# A minibinder on the helical face of a DUF403 protein

The binder covers a mostly helical surface of a DUF403 domain-containing protein from Streptomyces. Two stretches of the target chain form this surface, where leucines, alanines and a valine lie among polar and charged side chains. Every structure and binding outcome here is computed rather than measured.

Target sequence: MGEDGYRLLGRHRQERGTALGALADLVCSTAREADRLHGKLRRHAAHVRDRLDDTLNPRVDPALIPACGLLTSTGHTTDLHAARFAQQMNQLTLVLESYQAAVRRTGV

Starting binder, 65 residues: PFRRSDREFAERLARLGEADPEAFAKILRRMGGFSPDFLRLVKRRLKPDSEGADIVDDILDERAA

Co-folded model of the target and the binder:
């Protein structure tokens, strides 16, 4: 969405009680949630990176590497957040498509 | 119990359901992943016997099948 599309979205959000207003509000709230989930994913991915860095460090005692798996719950948590972020992006795409179709319908 | 963000999302969905029931139905069906309890939360924010409320009931019935 370009800079002009961002301004139009803000204008439509002010039109409470309309389909465009409701759709614009949904686009914004869904995008804000996507940004939050992206931040959480990056934080968990950094934890995975740190665990991998420890393994690659030649000074780390090999006997300290967990027998049950290198990433264990940290890897599973990161995968869960990746899936949640991907689902949120799919939801944003659907709402944005509906909003854009509504904008075209009104001739704006 | 629902988090504040879930209640706010349900309210925004209900506003769409009042303003544009056709878009509301399309979004709810295509997004999926809404629990029956969340759908009931959305319905509570819609006017009774409205087209939006009927859409939520239809989706709940479809999932019960």
């Amino acid at each position: 969405m370009g800079e002009d599309g961002y301004r139009l979205l803000g204008r439509h959000r002010q039109e409470r009680g309309t389909a465009l207003g409701a759709l614009a509000d949904l686009v914004c709230s869904t995008a804000r949630e996507a940004d939050r989930l992206h931040g959480k994913l990056r934080r968990h991915a950094a934890h995975v990176r740190d665990r991998l860095d420890d393994t690659l460090n030649p000074r780390v005692d090999p006997a300290l590497i967990p027998a049950c798996g290198l990433l264990t719950s940290t890897g599973h948590t990161t995968d869960l957040h990746a899936a949640r972020f991907a689902q949120q992006m799919n939801q944003l795409t659907l709402v944005l498509e509906s909003y854009q179709a509504a904008v075209r319908r009104t001739g704006v | 119990p629902f988090r504040r963000s879930d209640r706010e999302f349900a309210e925004r969905l209900a506003r769409l359901g009042e303003a544009d029931p056709e878009a509301f139905a399309k979004i709810l069906r295509r997004m999926g992943g809404f629990s029956p309890d969340f759908l009931r939360l959305v319905k509570r924010r819609l006017k009774p016997d409205s087209e939006g409320a009927d859409i939520v009931d239809d989706i709940l019935d479809e999932r019960a099948a």

At the start, F9, R12, L13 and L16 of the binder's first helix gather around target L26, while R12 and R15 form salt bridges with target D25. Binder I27, in the second helix, meets target S98, and R30 and M31 in the following loop rest against target L94.

## The two helices

Carrying L16D, I27M and M31Q, the binder is predicted to attach far less firmly than the starting design, which remains the running best. Binder L16 ordinarily nestles among target A22, L23 and L26, and M31 lies against target Q91 and L94. The variant has no reliable placement on the target. Burying an aspartate among nonpolar side chains is a likely cost, though the mutations cannot be separated.

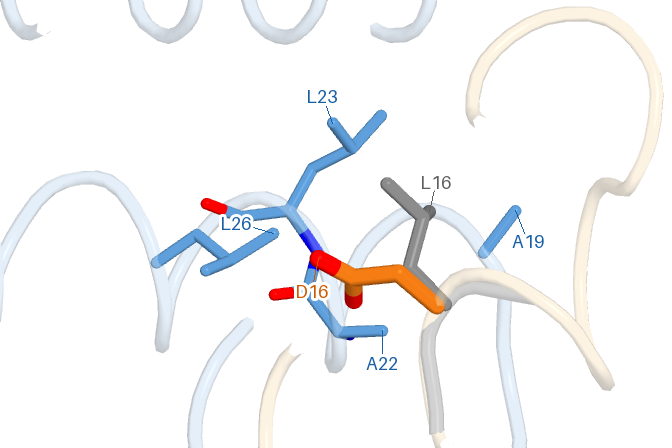
L16D, laid onto the earlier design's pose, near target A19, A22, L23 and L26, with the old side chain gray, the new one orange and target residues blue. In every panel, a dashed line is a polar contact in that particular model; a bond that most other predictions lack is treated as absent in the text.

The S5A, I27M variant's predicted affinity increases, making it the running best. In the first helix, A5 grazes target E33, where serine has no steady partner. The flexible M27 lies against target V95 rather than S98, although binder R15 loses its salt bridge. Better nonpolar packing and alanine's preference for helices may both contribute.

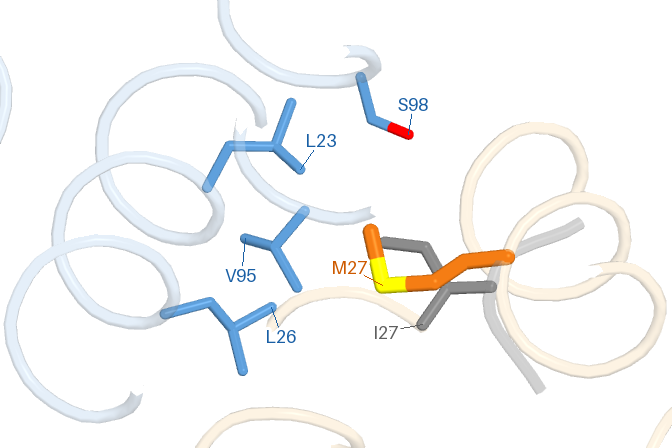
I27M with target L23, L26, V95 and S98.

The R12L, R15I, L16V variant is expected to bind much more weakly than the running best. Before these first-helix mutations, R12 spans target D25, L26 and S29, and R15 brushes target A22 and D25. Afterwards, no dependable complex emerges. Valine may be too short to fill the place of L16, and both it and isoleucine branch near the backbone, which suits helices less well.

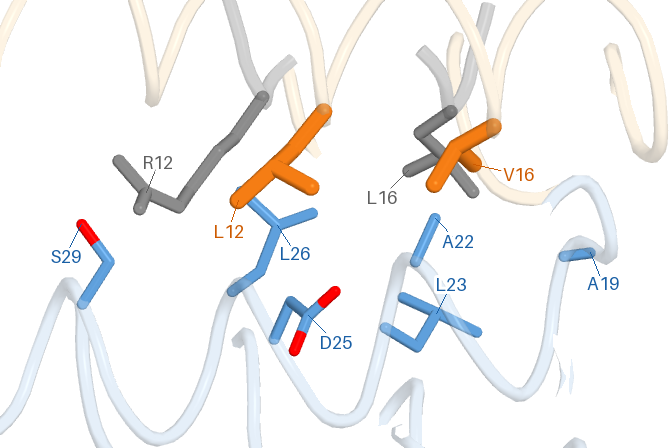
R12L and L16V with target A19, A22, L23, D25, L26 and S29.

Carrying F9W and A19I, the binder forms a modelled interaction far weaker than that of the running best. Binder F9 sits against target L26 and Q91, and binder A19 ends the first helix beside target T18. Both replacements are bulkier and could crowd the interface, but the variant's position is too uncertain to show this.

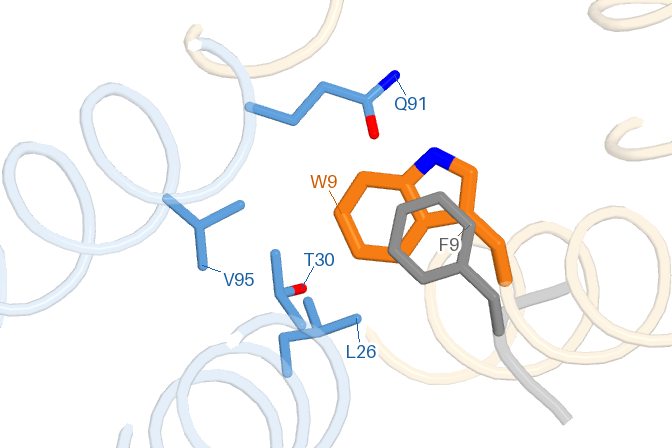
F9W with target L26, T30, Q91 and V95.

## The loop arginines

With R3Q, L13R and R30E, the binder is expected to attach much less firmly. In the running best, R3 in the opening loop lies near target R36 and R84, L13 touches target L26, and R30 pairs with target E97. The variant finds no convincing fit. Any relief from removing R3's charge is plausibly outweighed by putting a charge beside leucine and one glutamate opposite another.

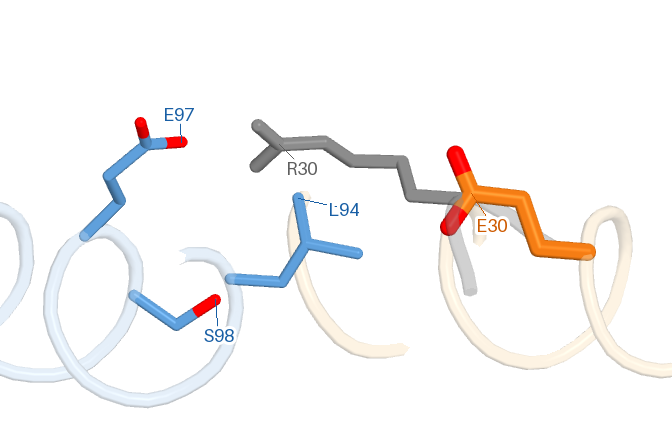
R30E, laid onto the earlier design's pose, with target L94, E97 and S98.

The A5N, R30L, F34Q variant's computed affinity falls sharply. Its contacts cannot be assigned, but leucine cannot keep R30's salt bridge to target E97. The light contacts of A5 with target E33 and of loop residue F34 with target Q91 may suffer too.

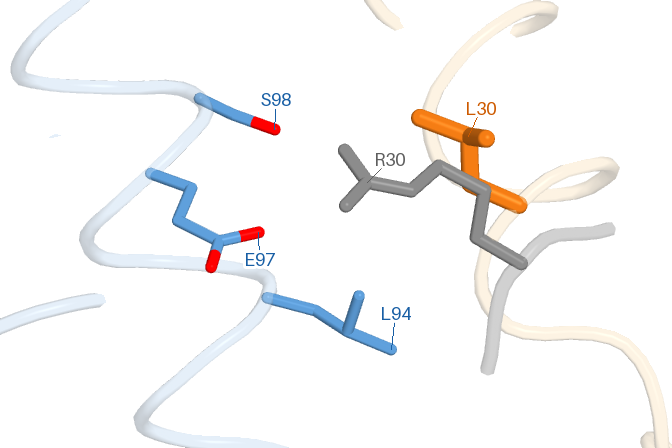
R30L with target L94, E97 and S98.

The R3F, R30Q variant is predicted to show far weaker binding than the running best. Phenylalanine removes a positive charge near the target's arginines, yet no trustworthy arrangement results. Glutamine can form hydrogen bonds but offers target E97 no opposite charge, suggesting that polarity alone may be insufficient at position 30.

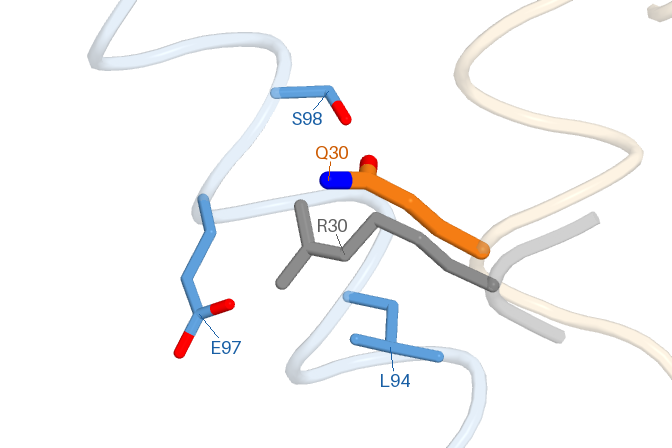
R30Q with target L94, E97 and S98.

Carrying R3M and A19Q, the binder forms a predicted interaction much weaker than that of the running best. Here the placement becomes unreliable even with R30 intact. Glutamine may fit poorly where alanine meets target T18, but the contacts do not settle the cause.

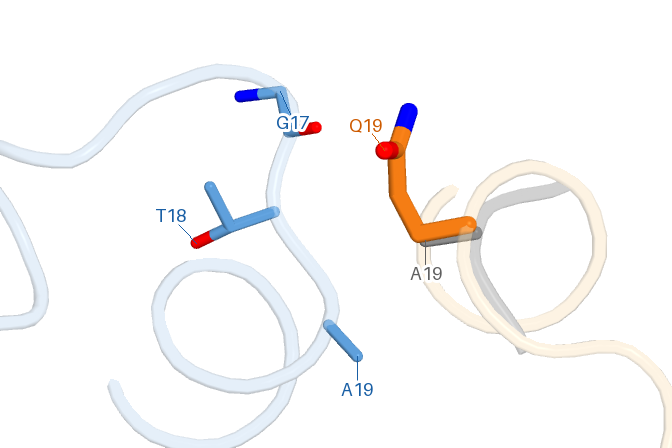
Binder A19Q with target G17, T18 and A19.

## Around target L26 and Q91

With R12L, G17A and A23V, the binder is predicted to attach far more firmly, and this becomes the running best. L12 keeps arginine's packing against target D25 and L26 but leaves S29. V23, in the second helix, newly grazes target L23 and R105. A17, like the glycine it replaces, has no steady target contact and may stiffen the first helix.

Elsewhere, binder F9 reaches target V95 and R15 hydrogen-bonds to the backbone of target R16, while L16 and D20 lose their packing against target L26 and A19, respectively. R12L also appears in an earlier, unfavorable variant, a reminder that a group's outcome is no verdict on each member.

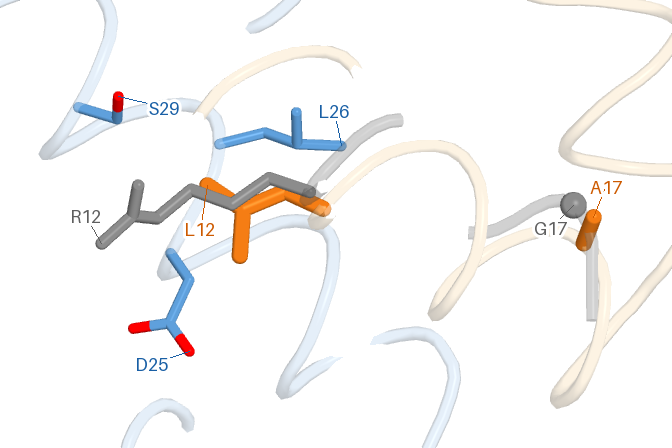
R12L and G17A with target D25, L26 and S29.

The F9N, G33V variant's modelled affinity increases, and both mutations carry forward. N9 gives up the ring's contacts with target Q91 and V95, but stays against L26 and hydrogen-bonds to S29. In the loop, where glycine has no steady partner, V33 lies against target Q91 and L94, and its backbone hydrogen-bonds to Q87 and Q91. Binder G32 also bonds to target Q87, and M27 and F34 gain packing as M31 loses it. The gain could come from the helix, the loop or both.

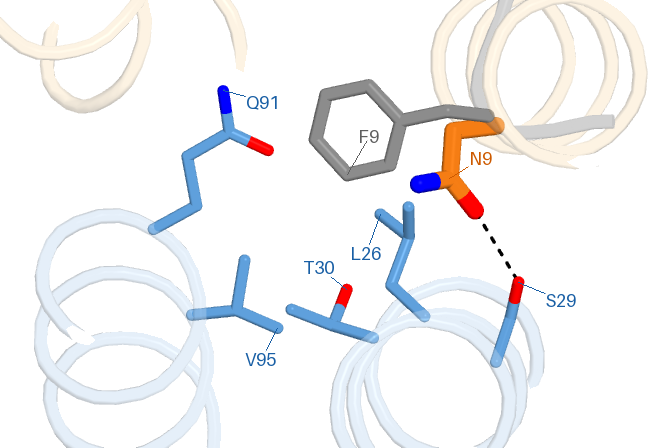
F9N with target L26, S29, T30, Q91 and V95.

## The polar edge of the first helix

The R3S, N9M variant is predicted to bind more weakly than the running best. By now binder R3 forms a salt bridge with target E33, which serine loses. M9 only skims target L26 and T30 and cannot replace asparagine's hydrogen bond. Binder E8 picks up target S29 and M31 regains packing, apparently too little to offset these losses and others at M27 and G32.

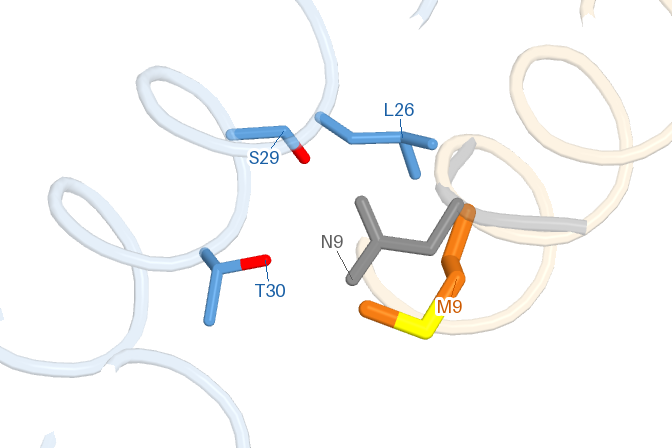
N9M with target L26, S29 and T30.

Carrying R3Q, E8A and N9D, the binder forms a computed interaction far weaker than that of the running best. No clear binding geometry remains. The mutations remove the charges that pair R3 with target E33 and E8 with target R32. Aspartate resembles asparagine in shape, but its charge may be costly beside target L26.

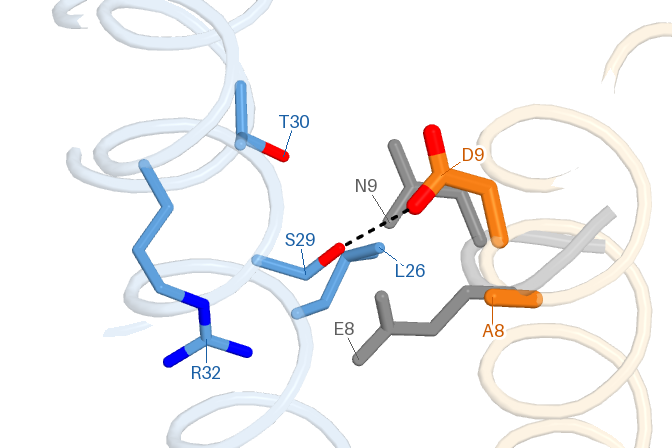
N9D and E8A with target L26, S29, T30 and R32.

With R15E and D20E, the binder is expected to hold the target much less firmly. R15 normally bridges to target D25 and bonds to the backbone of R16, whereas loop residue D20 only brushes target A19. The new contacts are unresolved, but repulsion between E15 and target D25 is a reasonable suspect.

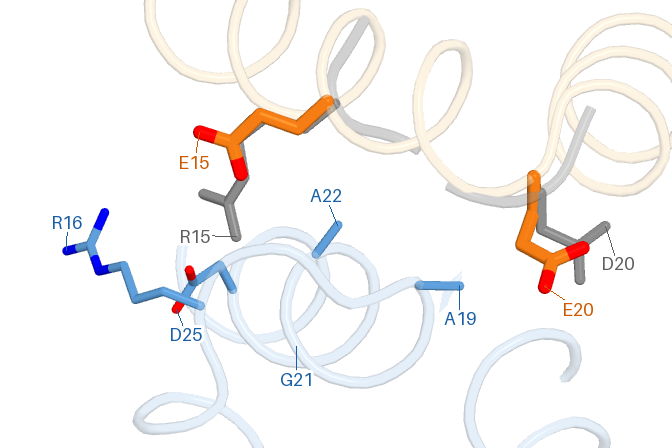
R15E and D20E with target R16, A19, G21, A22 and D25.

## The loop at target L94 and the helix at target L26

The R3M, V33L, F34V variant's predicted affinity decreases. M3 loses the salt bridge to target E33. Where V33 and F34 both cover target Q91 and L94, L33 merely grazes Q87 and V34 has no steady partner. The backbone hydrogen bonds from binder positions 32 and 33 also vanish, suggesting that side-chain shape helps position this loop.

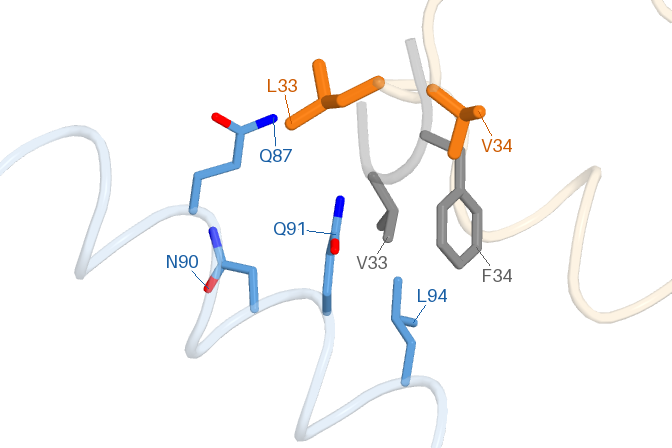
V33L and F34V with target Q87, N90, Q91 and L94.

The L13S, R30M variant is expected to show much weaker binding than the running best. It cannot be placed with confidence. Serine offers little to replace leucine's packing against target L26. Methionine might lie along target L94 as arginine does, but it cannot form the salt bridge with E97.

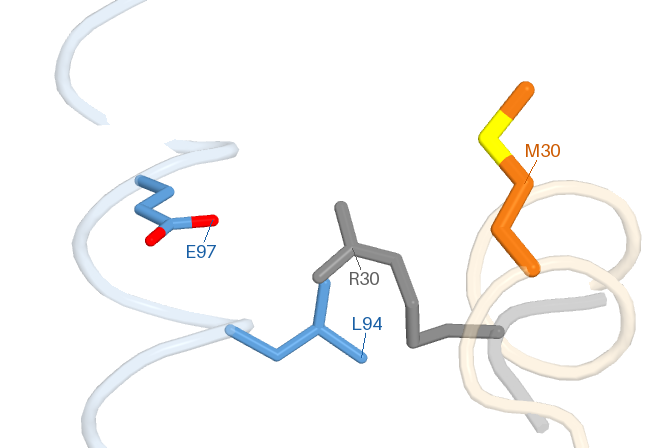
R30M, laid onto the earlier design's pose, with target L94 and E97.

Carrying L12A and R30K, the binder forms a modelled interaction weaker than that of the running best. K30 preserves the contact with target L94 and the bridge to E97, while A12 keeps target L26 but loses D25. Binder R3 and M31 gain contacts as A5, M27 and G32 lose some. The smaller side chain at position 12 may explain the decline, though lysine could contribute.

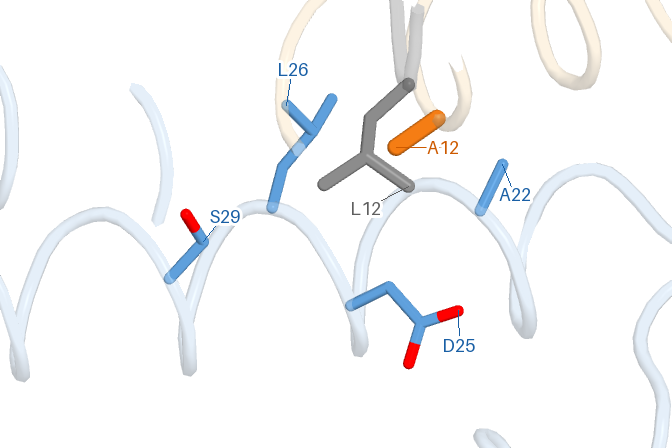
L12A with target A22, D25, L26 and S29.

## The whole interface

The best design overall carries S5A, F9N, R12L, G17A, A23V, I27M and G33V. It is predicted to bind far better than the starting design, with a confidently modelled interface.

Final sequence: PFRRADRENAELLARLAEADPEVFAKMLRRMGVFSPDFLRLVKRRLKPDSEGADIVDDILDERAA

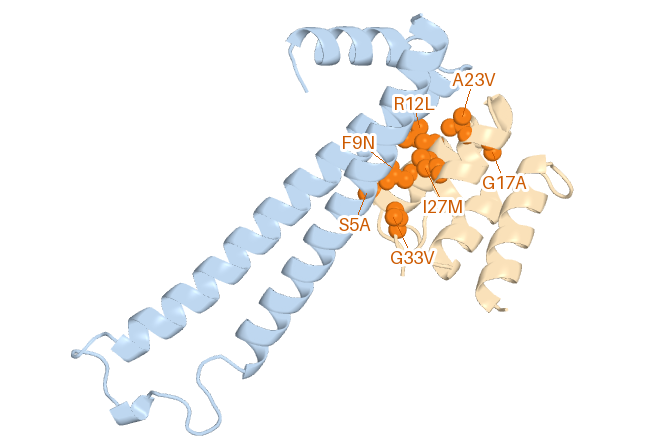
The whole final complex, with the target pale blue, the binder pale orange and side chains that differ from the start as orange spheres.

Because every variant combines mutations, preferences at single positions remain inferences. The predictions favor leucines at binder positions 12, 13 and 16 over the patch formed by target A22, L23 and L26, a small residue at binder position 19, and an asparagine at 9 that can bond to target S29. On the other target helix, they favor binder M27, V33 and F34 packed around L94, with the loop backbone positioned to bond to target Q87 and Q91.

Around this core, they favor complementary charges: binder R3, E8, R15 and R30 opposite target E33, R32, D25 and E97, respectively. They disfavor combinations that remove or reverse those charges, shorten or add polarity to the leucines, enlarge binder position 19, or disturb the loop's fit.